The target was a NUDIX hydrolase from Actinomycetota.

Target sequence: MRSPTDGWTTCGLGHRHWGLVGAAGLLVHRPGTNGVEVLLQHRVAWSHHGDTWGTPGGALHRHESAADGALREAGEELGLRAADLVLGVESVDDHGGWSYTTVLATPTGPLEAADLELDAESTGVAWVTLAAPGVPLHPGFERSLRTLRPLLGA

Starting nanobody, numbered sequentially along the chain: QVQLVESGGGLVQTGGSLRLSCAASGRTDSIRVMGWFRQAPGKEREFVSSIYLRSGKTFYANSVKGRFTISRDNAKNTVYLQMNSLKAEDTAVYYCAAAPRGNGRLYLAEIYDYWGQGTQVTVSS

Nothing was measured in the laboratory, and every structure and outcome described here is a computed prediction.

## Position 54

Arg54His, in the nanobody's CDR2, was disfavored by the calculation. Neither this candidate nor the starting design could be placed reliably on the target, so no contacts explained the difference. The starting design remained the running best.

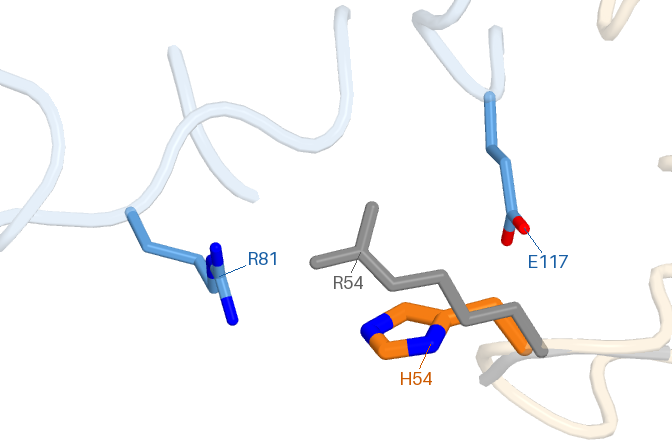
Arg54His near target Arg81 and Glu117, with the old side chain in gray, the new one in orange and target residues in blue. Dashes in these pictures mark polar contacts in a single prediction; a bond that most other predictions lack is treated as absent in the text.

## Positions 32 and 57

With Arg32Thr in CDR1 and Lys57Arg in CDR2, predicted binding was stronger. A defined pose emerged, in which Arg57 formed a salt bridge with target Asp119 and hydrogen-bonded to the backbone of target Glu76. Arginine's broad guanidinium group can serve several acceptors at once, which may explain the gain. Thr32 made no persistent contact, although an indirect contribution could not be excluded. Both edits entered the running best.

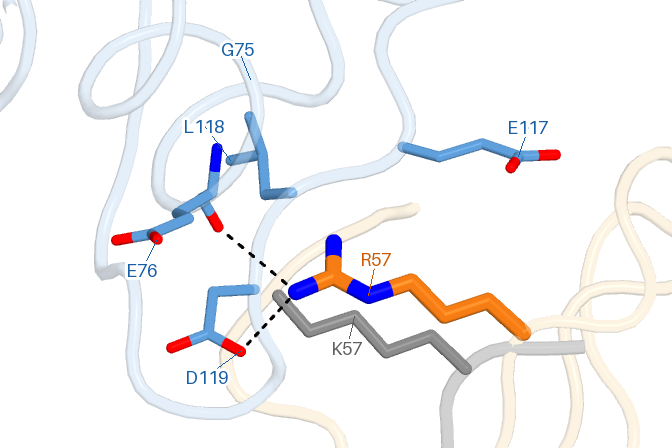
Lys57Arg beside target Glu76, Glu117 and Asp119.

## Positions 59, 105 and 107

Phe59Ser, Arg105Lys and Tyr107Arg together gave a poorer predicted binder, without a dependable pose. In CDR2, Phe59 had rested against target Asp119 and Ala120. In CDR3, Arg105 had made backbone-to-backbone hydrogen bonds with target Ala120 and Ser122 and leaned on Thr123, while Tyr107 had lain against target Glu121. Removing both aromatic rings may have cost packing along this target loop.

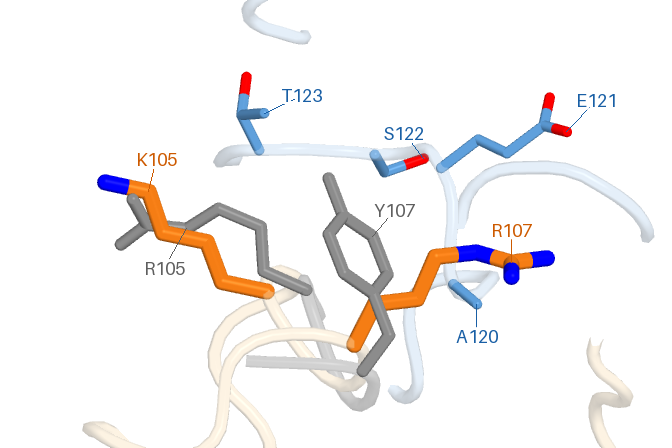
Arg105Lys and Tyr107Arg along target Ala120 to Thr123.

## Positions 101, 106 and 107

The CDR3 edits Arg101His, Leu106Ser and Tyr107Leu came out behind in the prediction, and the pose became uncertain. Arg101 had formed a salt bridge with target Asp115, which a shorter, mostly neutral histidine would be unlikely to keep. Leu106 had packed against target Ala120 and bonded to its backbone; serine could preserve the bond but little of the packing. Tyr107's contact with target Glu121 was altered too, so the cause remained unresolved.

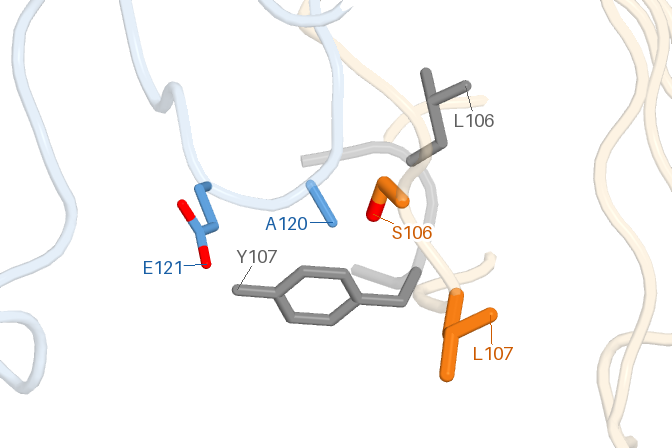
Tyr107Leu and Leu106Ser beside target Ala120 and Glu121.

## Positions 52 and 57

Predicted binding was much weaker with Tyr52Gly and Arg57His, and no reliable pose remained. In CDR2, Tyr52 had lain across target Glu117 and Leu118 and hydrogen-bonded to the latter's backbone. Glycine removed that side chain entirely, while histidine probably lacked the reach and charge with which Arg57 had engaged target Glu76 and Asp119.

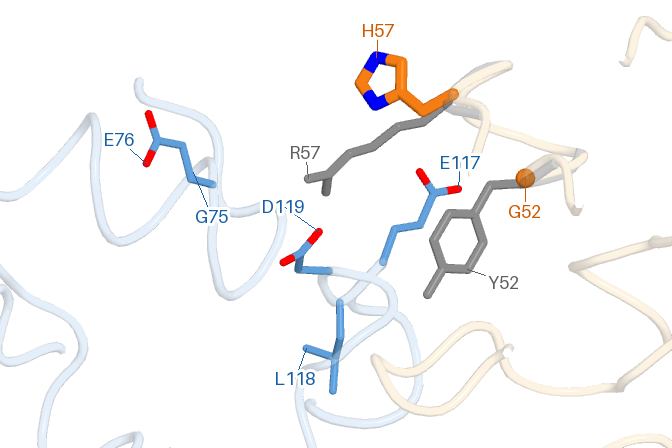
Arg57His and Tyr52Gly, overlaid on the earlier pose, near target Glu76 and Glu117 to Asp119.

## Positions 103 and 107

Asn103Tyr with Tyr107Leu left predicted binding about the same. In CDR3, Asn103 had hydrogen-bonded to the backbone of target Ala114 and Leu116 and packed against Leu118, whereas tyrosine only grazed Leu118. Leu107 lightly touched target Ala120 and Glu121, and Arg101 gained packing against target Ala114. Gains and losses may have cancelled, and the running best was unchanged.

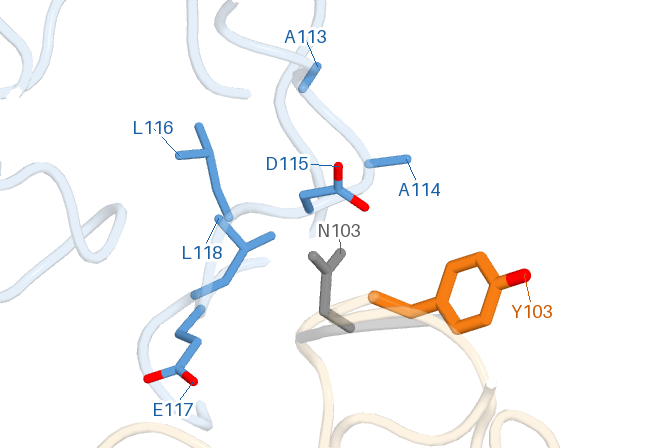
Asn103Tyr beside target Ala113 to Leu118.

## Position 103

Asn103Gln alone came out roughly level in the prediction and was not retained. The longer amide also gave up the bonds to target Ala114 and Leu116 and merely brushed Leu118. Those bonds therefore appeared to be dispensable.

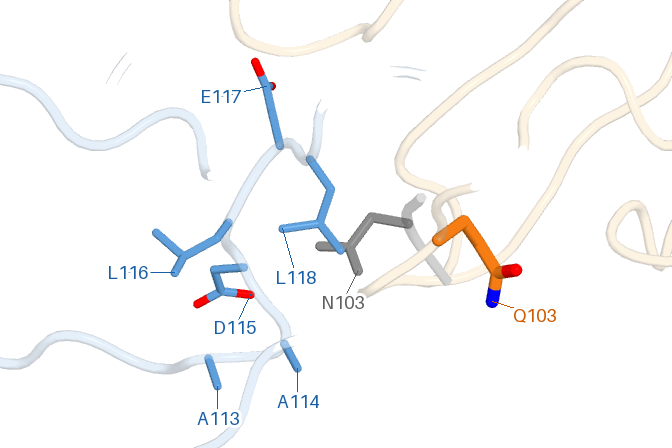
Asn103Gln beside target Ala113 to Leu118.

## Positions 52, 55 and 101

Tyr52Phe, Ser55Tyr and Arg101Glu were strongly disfavored by the calculation, which found no convincing pose. Phenylalanine lacked the hydroxyl with which Tyr52 could bond to the backbone of target Leu118. A bulky ring replaced Ser55, the CDR2 residue that had hydrogen-bonded to target Glu117. Glutamate at 101 would have set a negative charge against target Asp115. Any of these could have contributed.

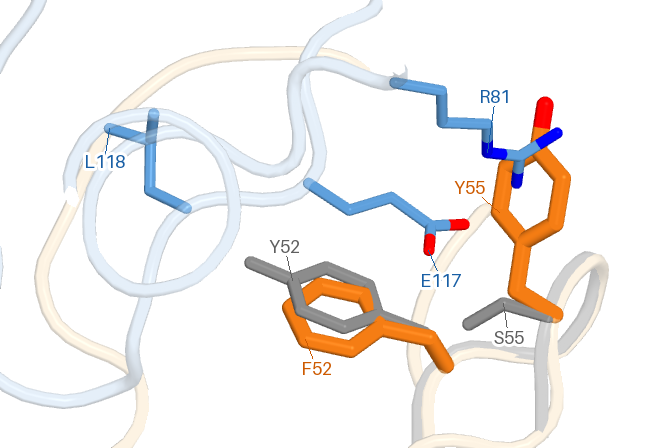
Tyr52Phe and Ser55Tyr, overlaid on the earlier pose, near target Arg81, Glu117 and Leu118.

## Positions 52 and 59

The candidate carrying Tyr52Trp and Phe59Leu was a far poorer predicted binder and could not be placed with confidence. Both side chains stayed largely hydrophobic, suggesting that shape and hydrogen bonding also mattered. Tryptophan may not have reproduced Tyr52's fit against target Glu117 and Leu118, and leucine offered no flat face to target Asp119 and Ala120.

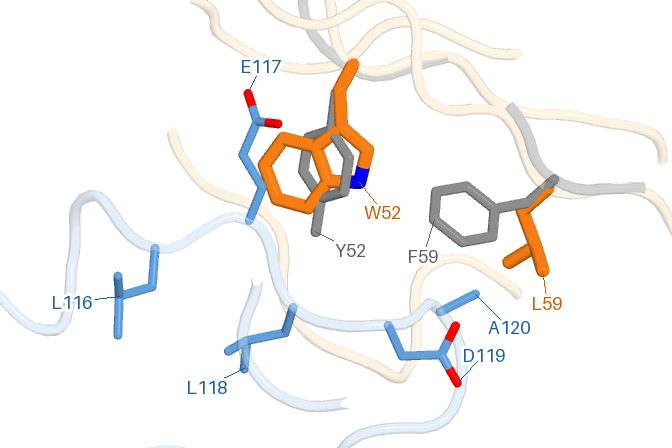
Tyr52Trp and Phe59Leu, overlaid on the earlier pose, along target Leu116 to Ala120.

## Position 107

Tyr107Leu on its own came out ahead in the prediction and joined the running best. Tyrosine's packing against target Glu121 gave way to light contact with Ala120 and Glu121, and Arg101 gained packing against target Ala114. However, Phe59 lost its packing against target Asp119, and Asn103 lost its bonds to target Ala114 and Leu116. These contacts did not readily explain the improvement, but the result suggested that Leu107 had not caused the earlier decline in combination with His101 and Ser106.

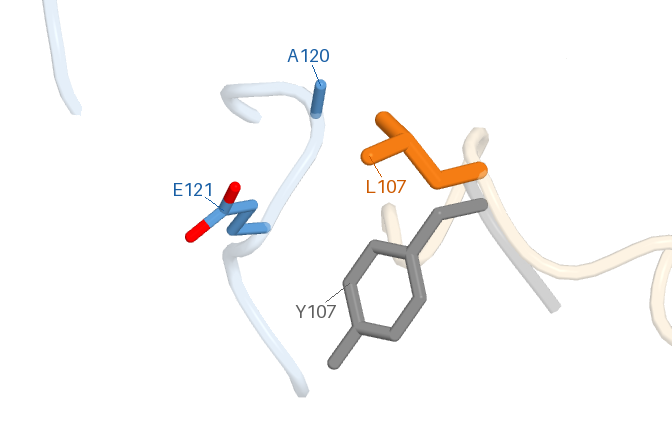
Tyr107Leu beside target Ala120 and Glu121.

## Position 57

Arg57Ser made predicted binding much weaker and left no reliable pose. Serine was presumably too short to reach the backbone of target Glu76, and it had no charge to pair with Asp119. As a single edit, it gave direct evidence that the modelled interface depended on this arginine.

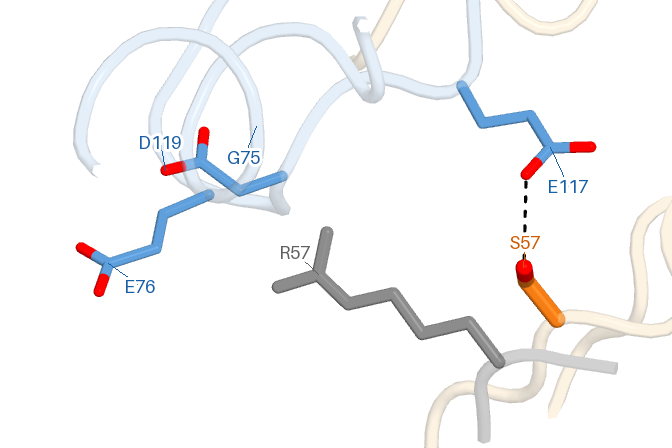
Arg57Ser near target Glu76, Glu117 and Asp119.

## Positions 58, 103 and 104

Thr58Ala, Asn103Gln and Gly104Ser produced a far better predicted binder, which became the running best. In CDR3, Gly104 had only skimmed the target loop, whereas Ser104 packed against target Thr123 and hydrogen-bonded to its backbone. Position 58 in CDR2 made no lasting contact before or after, and Gln103 just touched target Leu118.

Elsewhere, Arg57 gained a bond to the backbone of target Glu117, Phe59 regained packing against target Asp119, and Leu107 settled against target Ala120. Arg54's salt bridge and Ser55's backbone bond to target Glu117 were lost, as was Arg101's packing against target Ala114. Ser104, small enough to add a polar contact without crowding, was the most plausible contributor, but it was not tested alone.

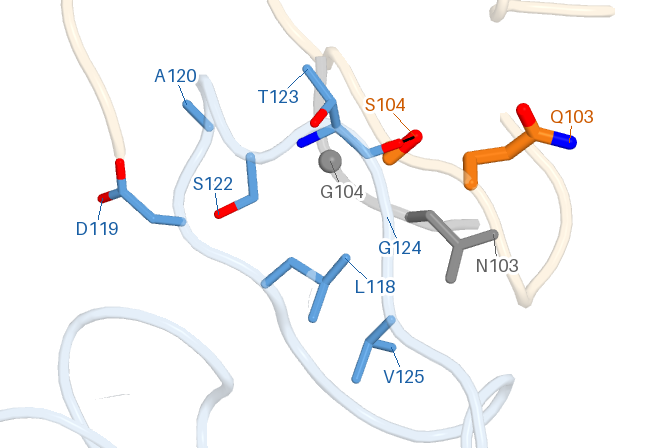
Gly104Ser and Asn103Gln near target Leu118, Ser122 and Thr123.

## Positions 55, 101 and 104

Ser55Tyr, Arg101Phe and Ser104Ile fell far behind in the prediction, with no dependable pose. Each exchanged a polar contact for hydrophobic bulk. At stake were Ser55's hydrogen bond to target Glu117, Arg101's salt bridge with target Asp115, and Ser104's bond to target Thr123. Such a polar surface probably offered little compensation.

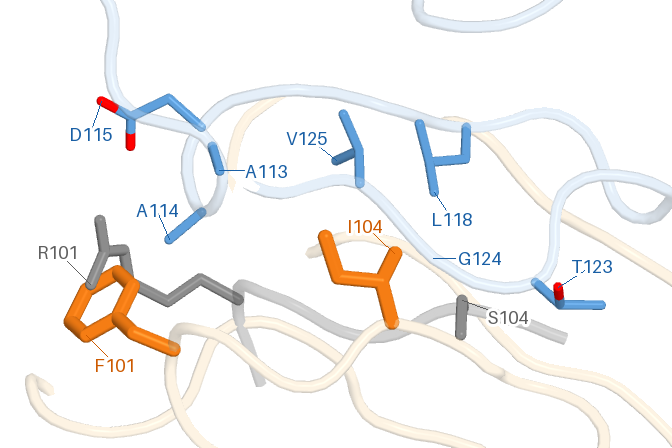
Ser104Ile and Arg101Phe near target Asp115, Leu118 and Thr123.

## Positions 52, 55 and 105

The calculation strongly disfavored Tyr52Trp, Ser55Asp and Arg105Tyr, and the pose was again uncertain. Tryptophan removed the tyrosine that had fitted against target Glu117 and Leu118, while aspartate at 55 would be expected to repel Glu117. Arg105 had bonded to target Ser122 through its backbone, which tyrosine could also do, but a rigid ring may have packed differently against target Thr123.

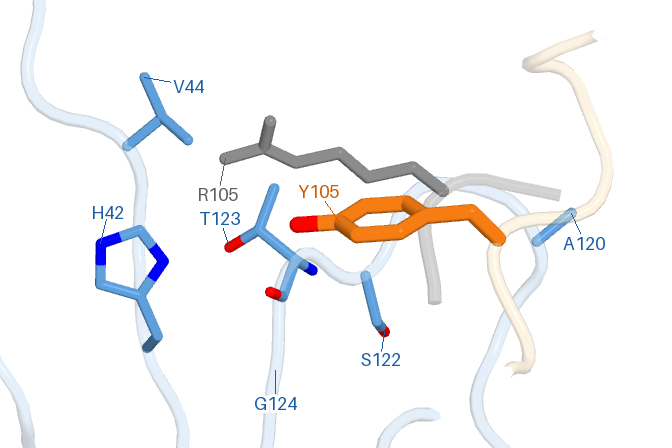
Arg105Tyr, overlaid on the earlier pose, near target His42, Val44, Ser122 and Thr123.

## Position 59

Predicted binding was weaker with Phe59Trp. The larger ring still packed against target Asp119 and Ala120, but neighboring Arg57 lost its bond to the backbone of target Glu117. The extra bulk may have displaced CDR2 without adding useful contact.

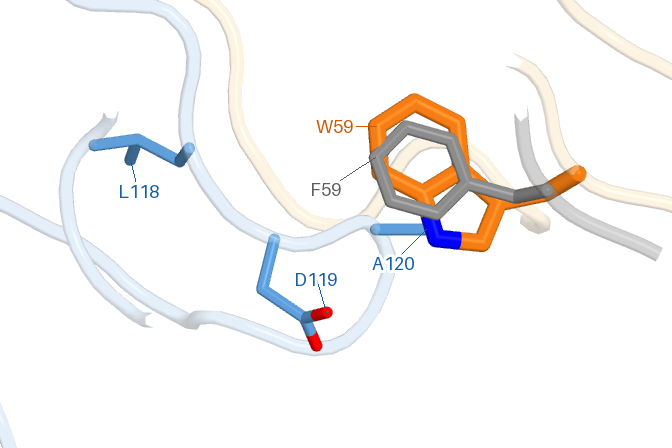
Phe59Trp beside target Leu118, Asp119 and Ala120.

## Positions 54, 59 and 106

Arg54Trp, Phe59Ile and Leu106Trp made a much poorer predicted binder that lacked a credible pose. Arg54 had made only marginal contact with target Glu117, but Phe59 and Leu106 had both packed against target Ala120. Replacing the ring with a branched chain while enlarging the leucine may have spoiled their shared fit.

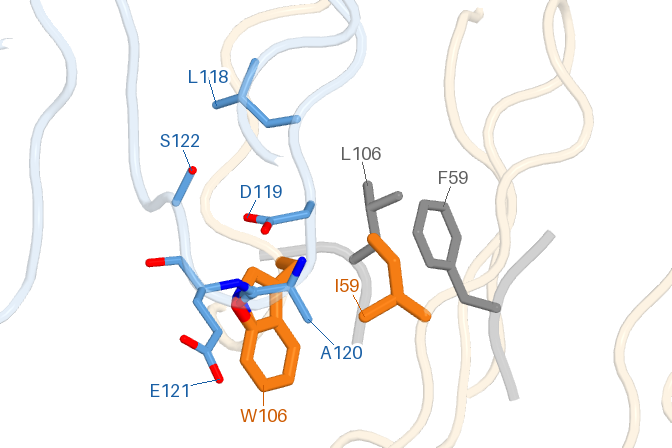
Leu106Trp and Phe59Ile along target Leu118 to Ser122.

## Positions 55, 104 and 107

With Ser55Arg, Ser104Asp and Leu107Arg, predicted binding was far weaker and the pose was no longer well defined. The arginines might have complemented target Glu117 and Glu121, but they displaced a compact hydrogen bond from Ser55 and Leu107's packing against target Ala120 and Glu121. Aspartate at 104, unlike serine, could not donate a side-chain hydrogen bond to the backbone of target Thr123.

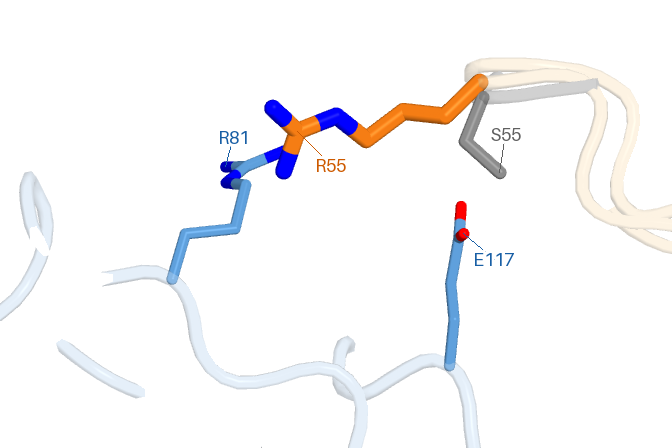
Ser55Arg, overlaid on the earlier pose, near target Arg81 and Glu117.

## Positions 57, 104 and 107

Arg57Lys, Ser104Gly and Leu107Glu came out far behind in the prediction and yielded no trustworthy pose. Lysine kept the charge but probably could not span target Asp119 and the backbones of Glu76 and Glu117 as arginine had. Glycine removed the side chain that had met target Thr123, and glutamate at 107 placed a like charge near target Glu121.

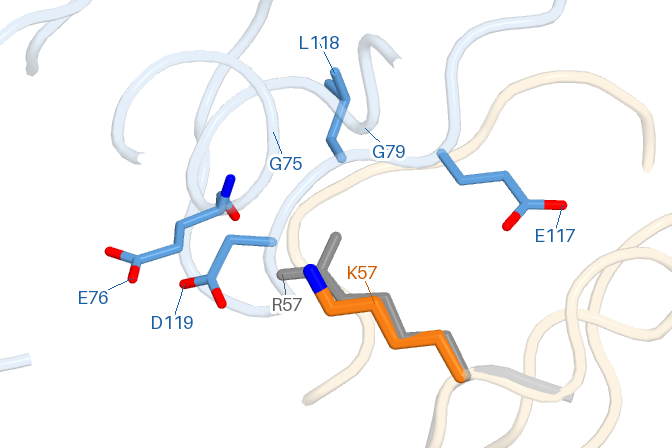
Arg57Lys, overlaid on the earlier pose, near target Glu76, Glu117 and Asp119.

## The resulting design

The best design overall carried Arg32Thr, Lys57Arg, Thr58Ala, Asn103Gln, Gly104Ser and Tyr107Leu. It was a far better predicted binder than the starting nanobody, although its interface was modelled with only moderate confidence.

Its sequence was: QVQLVESGGGLVQTGGSLRLSCAASGRTDSITVMGWFRQAPGKEREFVSSIYLRSGRAFYANSVKGRFTISRDNAKNTVYLQMNSLKAEDTAVYYCAAAPRGQSRLLLAEIYDYWGQGTQVTVSS

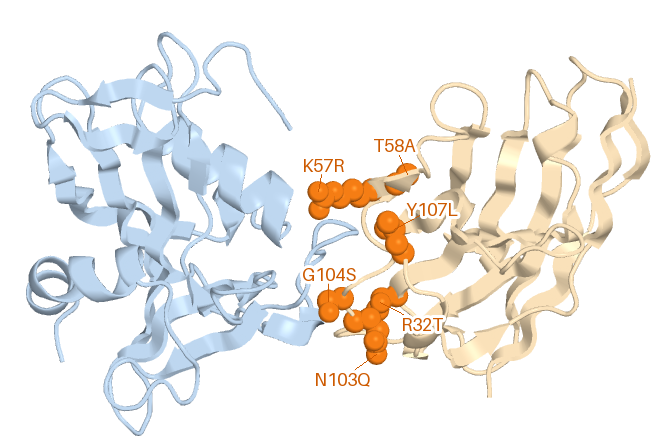
The whole complex, with the target in pale blue, the nanobody in pale orange and side chains differing from the start as orange spheres.

## What the predictions favored

The predictions favored a binder that followed the target's acidic stretch from Ala114 to Thr123, using positive charge, backbone hydrogen bonds and closely fitted packing. In CDR2, the clearest requirement was arginine at 57, pairing with target Asp119 and reaching the backbones of Glu76 and Glu117. Phenylalanine at 59, against target Asp119 and Ala120, was preferred to tryptophan. Tyrosine at 52 combined packing with a bond to target Leu118, and a small hydroxyl at 55 suited target Glu117.

In CDR3, the favored arrangement had arginine at 101 facing target Asp115, serine at 104 against target Thr123, and leucines at 106 and 107 around target Ala120 and Glu121. The backbones of Gly102, Arg105 and Leu106 bonded to those of target Ala114, Ser122 and Ala120, respectively. Position 103 tolerated substitution. The preferences at 52, 55, 101, 104, 105 and 106 were less certain, because they rested on combined edits.

The predictions argued against replacing either charge-pairing arginine, placing acidic side chains near the target's carboxylates, or enlarging the small serines and the residues around target Ala120. Candidates that added arginine at 55 or 107 also fared poorly, suggesting that positive charge helped only where the side chain also fitted.